The target is a cyclic nucleotide-binding domain-containing protein from Andreprevotia.

Target sequence: MLSDALLHRLRNGVALLHDFSDDDVREFVGHCSAQNRSAGERIIAEGEHGRAMYIVLAGTLRVLNTAVYPPVQLAELAAGDTFGELALLDFGARSACVDTLTEVRLLEFDRSQLVRIPLLQTKLYHNLALMLAERLRETNALVGMLAAGTRGGGMHASQTDAQAKRQMLNRH

Starting minibinder: SGEMRRYREAVIERLRAYFEKHRKDFEEVEGKEFIDGLAAGLFSALETADDEKFDAVAQVFLQVFGRILAEYERRKAQ

A model of the two together, with the target as the first chain:
Amino acid sequence: MLSDALLHRLRNGVALLHDFSDDDVREFVGHCSAQNRSAGERIIAEGEHGRAMYIVLAGTLRVLNTAVYPPVQLAELAAGDTFGELALLDFGARSACVDTLTEVRLLEFDRSQLVRIPLLQTKLYHNLALMLAERLRETNALVGMLAAGTRGGGMHASQTDAQAKRQMLNRH
Amino acid sequence: SGEMRRYREAVIERLRAYFEKHRKDFEEVEGKEFIDGLAAGLFSALETADDEKFDAVAQVFLQVFGRILAEYERRKAQ
Repeated sequence: MLSDALLHRLRNGVALLHDFSDDDVREFVGHCSAQNRSAGERIIAEGEHGRAMYIVLAGTLRVLNTAVYPPVQLAELAAGDTFGELALLDFGARSACVDTLTEVRLLEFDRSQLVRIPLLQTKLYHNLALMLAERLRETNALVGMLAAGTRGGGMHASQTDAQAKRQMLNRH
Repeated sequence: SGEMRRYREAVIERLRAYFEKHRKDFEEVEGKEFIDGLAAGLFSALETADDEKFDAVAQVFLQVFGRILAEYERRKAQ
């Protein structure tokens, strides 16, 4: 059940849902699983292959890099934030842990649900591409090399691919 | 400007040709419905992105489909 106030918060506070109409948000949420989680719970484990992304409705979480010792907190998440969205693109194993700091309410969206909302899939990937592009803002060398390299330009693409991978991973 | 528009059109045309060349390879990995929706979203982003963001959106496109193509090649090598 989705109140008008929650609809407004999702439409205006969640970048992935940019330009969704009220009906779009209702349809998307109808394919999510609402969850309550206790404080101190691990929602995403680094290294796992998850297929779900999450929207925080209430409470706070932390993003933690556990590949180093001592572990490093990369971010804190609160209502309106999303995490795990790279799973929509199947970008491999999770790059960080996400743990609850308080009791939280989440919307979980499993990638498998995309087939049930084909009209929204285009909007979701459009928004996700723009979000990732914002993270990947390096100088414009990769695109210039592609436009010039009709015959097999991989020379600087691999360099900018490494930069893009690091930038996308910093998100989570 | 007219130069920027021609640049963007040229890049989009090349990305579309690349996508169509490998469409069936992509569909082998992820299925037609997923590939169609993913492509529609990424081309929509390319067509509407601000000039400042365009290069980064193209990079996202290449990384997304490049990873799918690499998975196709990995499966084929087995």

All structures and binding effects here are computed rather than measured, so they may be mistaken.

Problem: Could Arg67→Val cost the binder some of its grip on the target?

Solution: Yes, the predicted grip loosens. Arg67, in the binder's third helix, lies against Phe91 in a target loop. Valine only grazes that ring and neighbouring Asp90, probably because it lacks arginine's reach. The starting design remains the current lead.

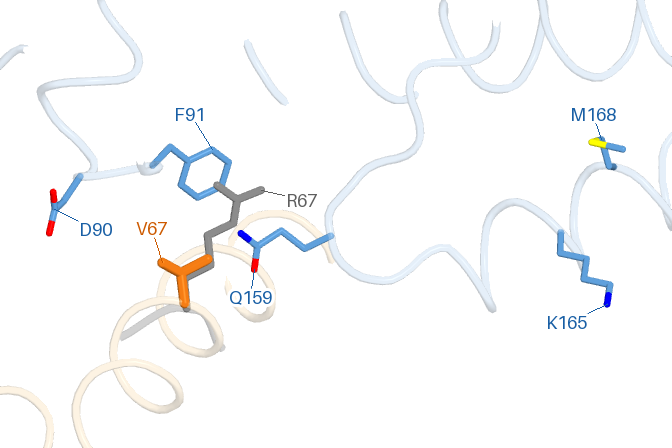
Arg67→Val, with the old side chain gray, the new one orange, and target residues including Asp90 and Phe91 blue. Here and below, any dashes link polar atoms that lie close in one sampled model; a bond that most other predictions lack is treated as absent in the text.

Problem: Pick the word for the Ala45→Gly mutant's binding: stronger or weaker?

Solution: Much weaker, as modelled. Ala45, in the binder's second helix, rests against target His126 and Leu130 and hydrogen-bonds to His126 through its backbone. Glycine hardly meets either. Binder Thr48 gains contact with His126, but Ala40 loses target Thr122. Removing the methyl group plausibly costs both packing and helix stability.

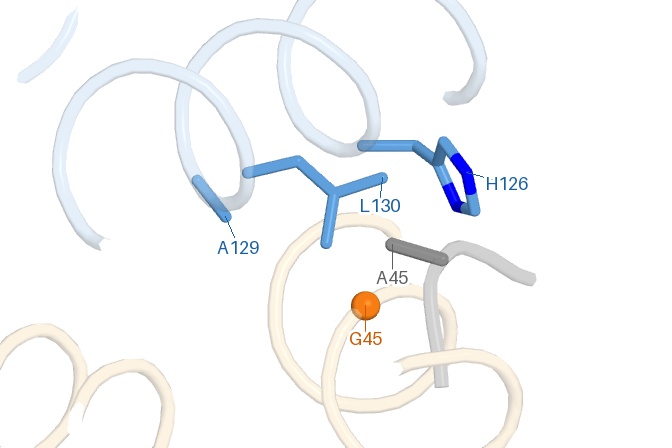
Ala45→Gly beside target His126, Ala129 and Leu130.

Problem: How does Gly41→Ala look for binding?

Solution: Very poor; predicted binding deteriorates sharply. Gly41, in the second helix, just brushes target Thr122, Tyr125 and His126. The mutant cannot be placed reliably, but one inference is that the two helices approach too closely here to admit a methyl group.

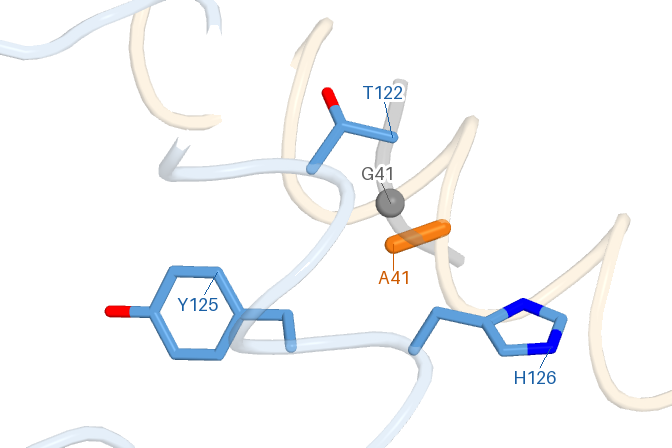
Gly41→Ala with target Thr122, Tyr125 and His126.

Problem: Could Val57→Tyr weaken the interaction with the target?

Solution: Yes, it is expected to weaken it greatly. Val57, in the third helix, sits against target Ala133. With tyrosine, no trustworthy bound arrangement emerges, which suggests that the ring is too large for the space.

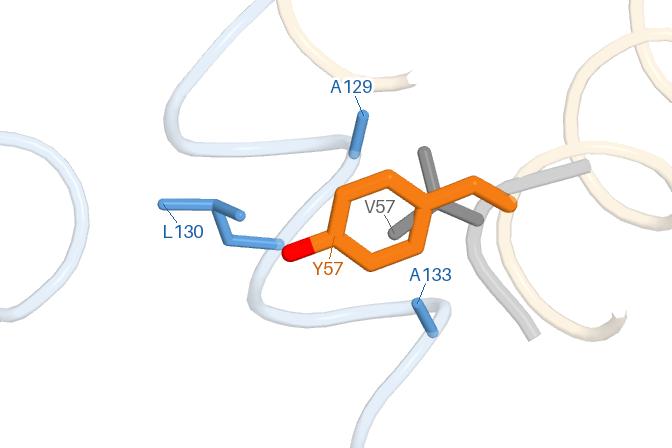
Val57→Tyr near target Ala129, Leu130 and Ala133.

Problem: Would swapping the current lead for the Gly41→Thr mutant improve our binder?

Solution: No, the prediction is a major setback. Glycine's light touch on the target helix gives way to an uncertain placement. Both alanine and the branched, polar threonine fare badly, so lack of room is the simplest reading.

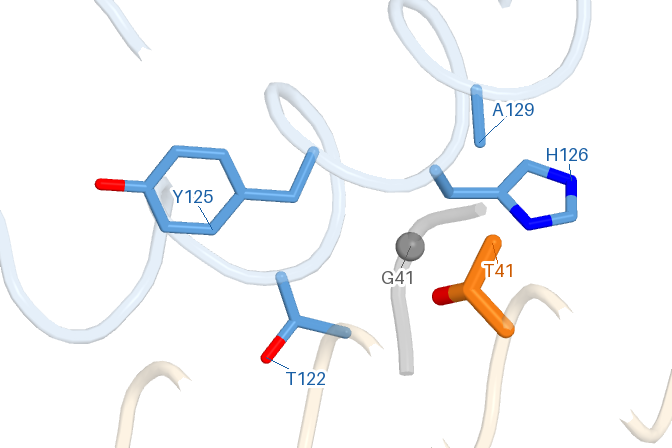
Gly41→Thr among target Thr122, Tyr125, His126 and Ala129.

Problem: Would Ser44→Leu hurt how this binder sticks to the target?

Solution: Yes, it is predicted to hurt badly. Ser44, in the second helix, nestles against target His126 and hydrogen-bonds to it. The mutant's position on the target is unresolved, perhaps because leucine adds bulk while removing the hydroxyl.

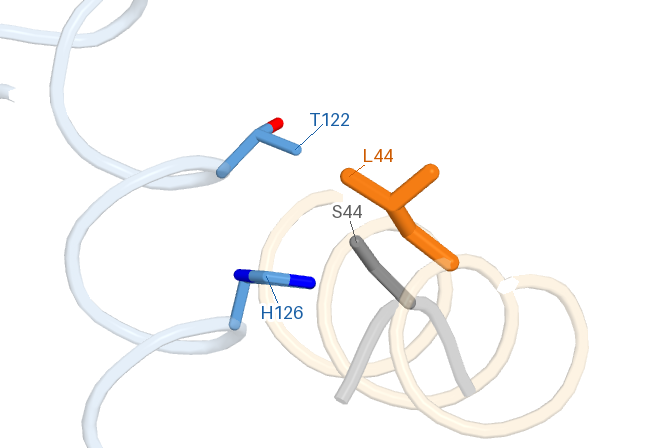
Ser44→Leu beside target Thr122 and His126.

Problem: Could Thr48→Asn loosen the binder's hold?

Solution: Yes, the modelled hold loosens. At this second-helix position, threonine and asparagine alike only skim target His126. The binder shifts on the target, but the local contacts do not explain the loss.

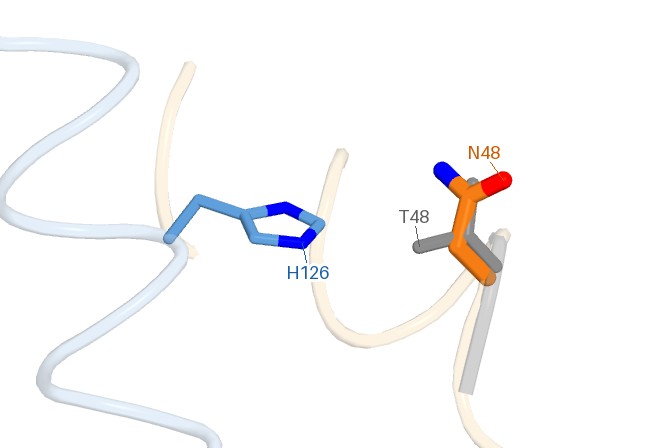
Thr48→Asn next to target His126.

Problem: Stronger or weaker: which describes binding after Phe34→Glu?

Solution: Far weaker, by prediction. Phe34, in the second helix, leans on target Arg111 and Tyr125, and its backbone hydrogen-bonds to Gln121. Glutamate could in principle pair with the arginine, yet no dependable complex results. This patch seems to favor a broad nonpolar ring over a charge.

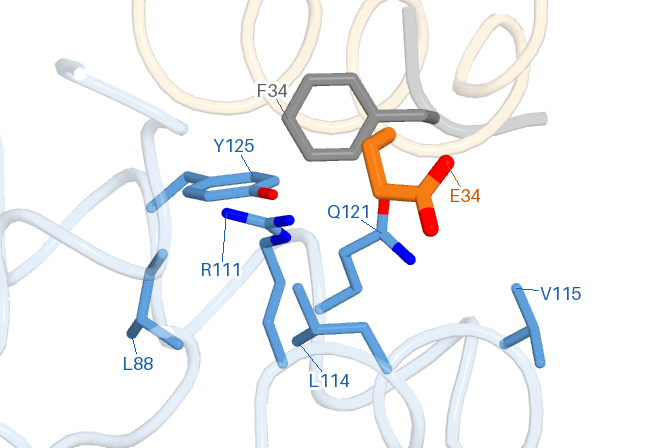
Phe34→Glu with target residues including Arg111, Gln121 and Tyr125.

Problem: What is the outlook for binding with Ser44→Glu?

Solution: Poor; computed binding declines. Glutamate still touches target His126, but binder positions 44 and 45 both lose their hydrogen bonds to it, and Ala40 parts from target Thr122. A new bond from binder Thr48 to His126 apparently cannot compensate.

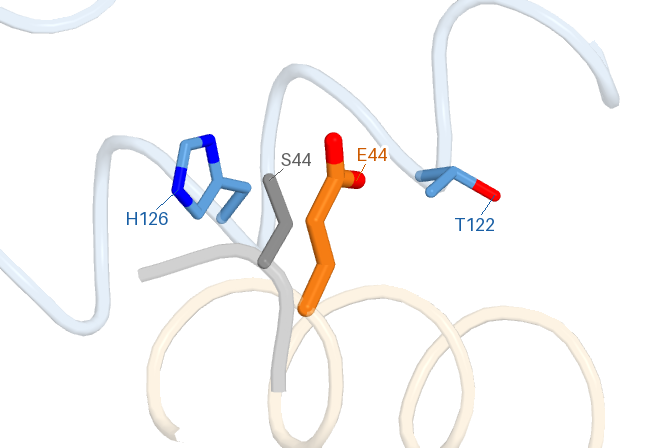
Ser44→Glu near target Thr122 and His126.

Problem: Could Ser44→Asn weaken the interaction?

Solution: Yes, weakening is predicted. Asparagine keeps a hydrogen bond to target His126 but loses serine's close packing, while binder Ala45 loses its packing with target Leu130. Taken together, the substitutions at position 44 suggest that small size matters alongside hydrogen bonding.

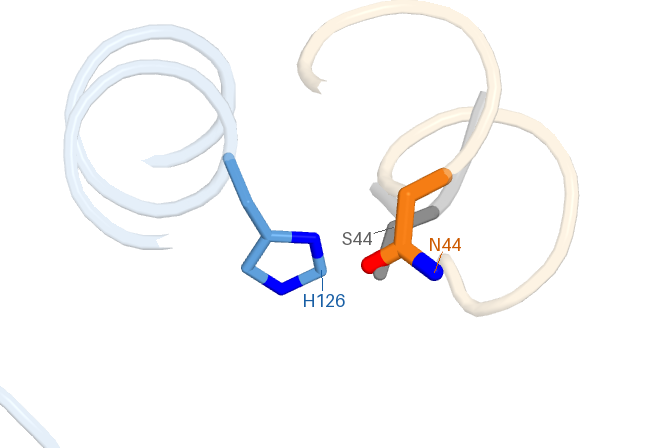
Ser44→Asn beside target His126.

Problem: Would trading the current lead for the Val60→Met mutant be an improvement?

Solution: No, a large setback is expected. Val60, in the third helix, fits against target Leu132 and Ala133. Methionine is also nonpolar, yet the mutant finds no convincing seat, so the longer chain may overfill the site.

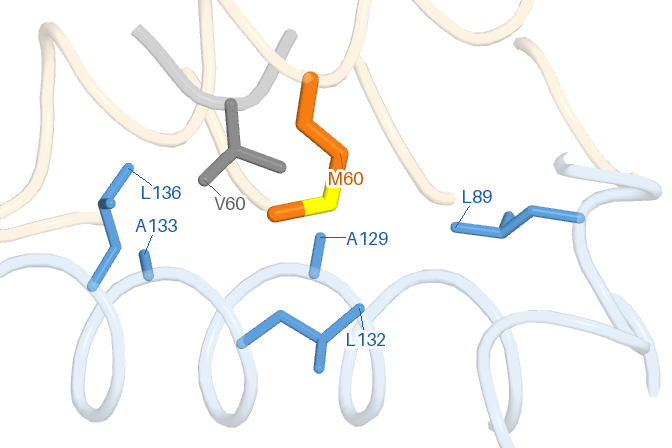
Val60→Met among target residues including Leu132, Ala133 and Leu136.

Problem: Would Glu52→Lys hurt how well the binder sticks?

Solution: No, the prediction shows no real effect. Glu52, in the third helix, lies against target Arg137, whereas Lys52 hydrogen-bonds to it through the binder's backbone. Side-chain charge seems to matter little here. The starting design is still the current lead.

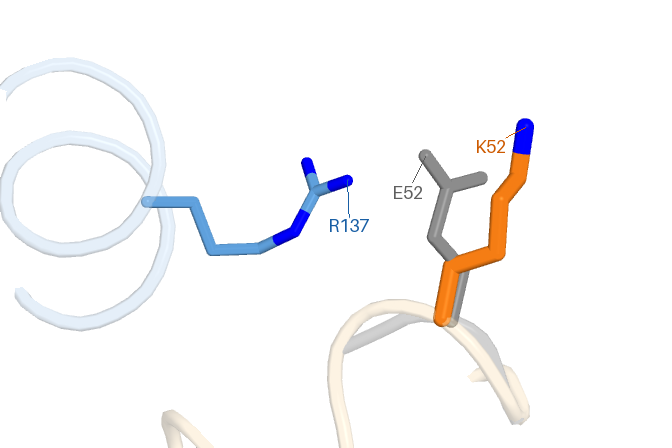
Glu52→Lys near target Arg137, with the old binder superimposed on the new pose.

Problem: Could Glu30→Arg cost the binder some grip?

Solution: No, the predicted grip tightens. Glu30, in the first helix, forms a salt bridge with target Arg111 but sits near the target's negatively charged Asp90. Arginine gives up that bridge and, with the binder shifting, settles against Asp90, forming a salt bridge and a hydrogen bond to its backbone. Turning repulsion into attraction probably explains the gain. This mutant becomes the current lead.

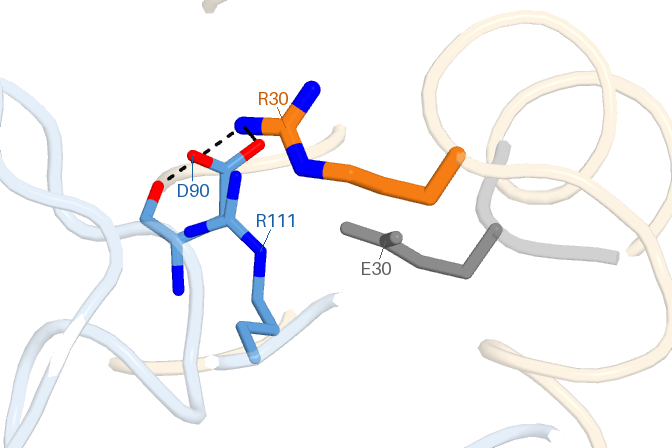
Glu30→Arg with target Asp90 and Arg111.

Problem: Choose the word for binding once Gln59→Glu is added: stronger or weaker?

Solution: Stronger, as computed. In the third helix, both residues rest on target Leu136. Glutamate also brings a like charge near target Asp161, normally a drawback, so these contacts do not account for the gain. The binder shifts again, and the current lead now carries Glu30→Arg + Gln59→Glu.

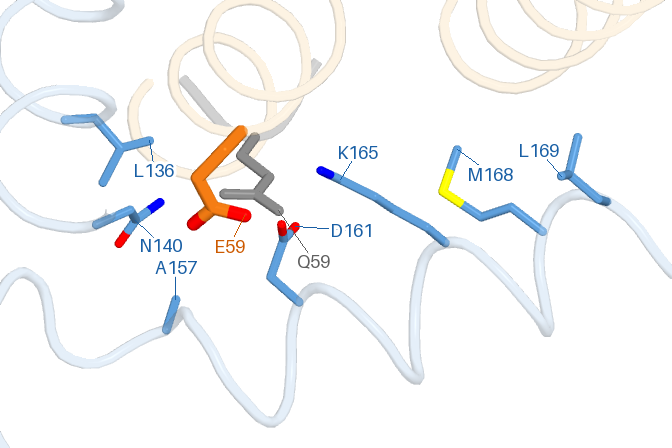
Gln59→Glu near target residues including Leu136, Asp161 and Lys165.

Problem: How does Val57→Lys look for binding?

Solution: Very poor; modelled binding falls steeply. Valine's contact with target Ala133 is replaced by a complex too uncertain to interpret. Like tyrosine, lysine is larger and more polar than valine, and presumably suits this snug nonpolar spot badly.

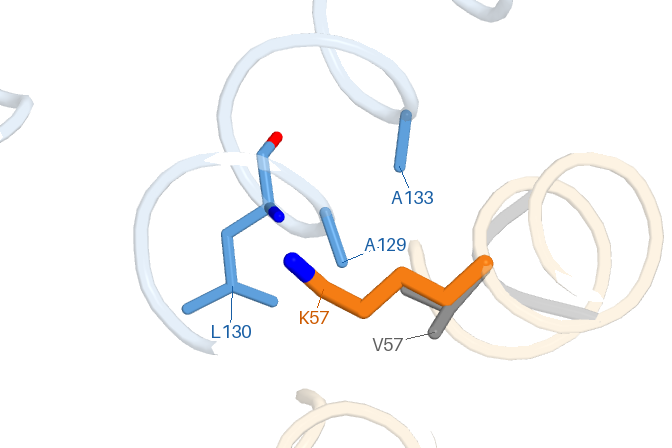
Val57→Lys by target Ala129, Leu130 and Ala133, with the mutant superimposed on the earlier design's pose.

Problem: Could Glu59→Arg weaken the interaction with the target?

Solution: Yes, it is expected to. Arginine keeps the contact with target Leu136 and lies against Asp161, removing the like-charge pairing, while binder Tyr7 meets target Lys165. These changes look helpful and leave the loss unexplained. The current lead keeps Glu59.

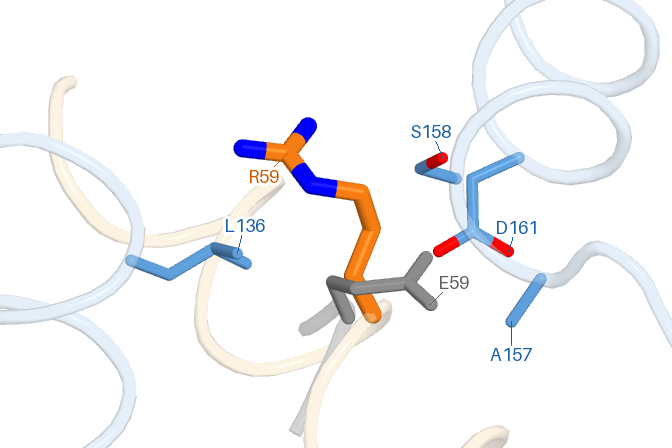
Glu59→Arg with target residues including Leu136 and Asp161.

Problem: Would replacing the current lead with its Gly37→Phe mutant improve our binder?

Solution: Yes, an improvement is predicted. Gly37, in the second helix, scarcely reaches target Gln121, Thr122 and Tyr125. Phenylalanine spreads across target Pro118, Gln121 and Tyr125. Binder Phe34 and Leu42 also pick up contact with Tyr125, and binder Leu62 with target Met168. The ring probably fills space that glycine leaves empty, and the substitution is kept.

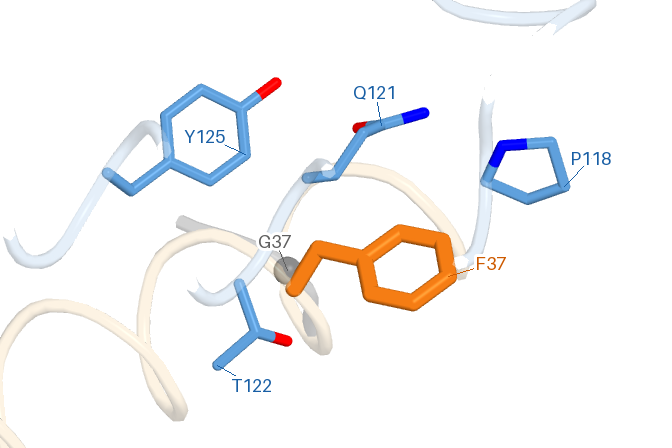
Gly37→Phe beside target Pro118, Gln121, Thr122 and Tyr125.

The best design overall carries Glu30→Arg + Gly37→Phe + Gln59→Glu. It is predicted to bind far better than the starting design, with a confidently modelled interface.

Final sequence: SGEMRRYREAVIERLRAYFEKHRKDFEEVRGKEFIDFLAAGLFSALETADDEKFDAVAEVFLQVFGRILAEYERRKAQ

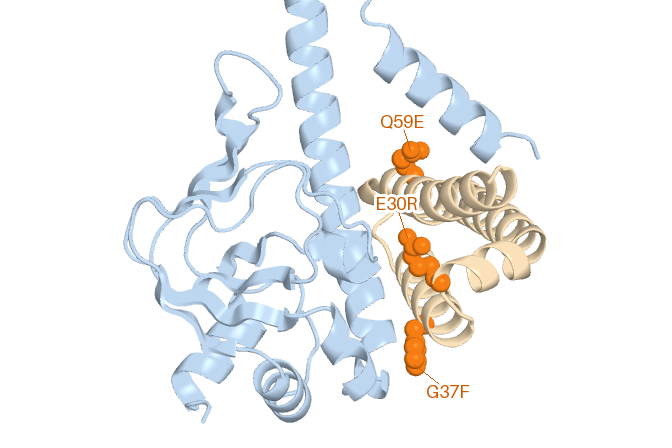
The whole final complex, with the target pale blue, the binder pale orange, and the side chains that differ from the start as orange spheres.

What, then, does this target want? The predictions favor a binder whose second and third helices fit closely along the target's helical stretch from Pro118 to Arg137. On the binder's second helix, they favor aromatic rings at 34 and 37 around target Tyr125, glycine at 41, and small Ser44 and Ala45 against target His126, with Thr48 alongside. On the third, compact valines at 57 and 60 suit the surface around target Ala133.

At the target's loop, the predictions favor arginine at binder position 30 to pair with Asp90, and the long Arg67 to reach Phe91. Binder position 59 does better with glutamate than with glutamine or arginine, for unclear reasons, while 52 tolerates either charge. The predictions argue against enlarging binder positions 41, 44, 57 or 60, trimming 45 or 67, and replacing the ring at 34 with an acid.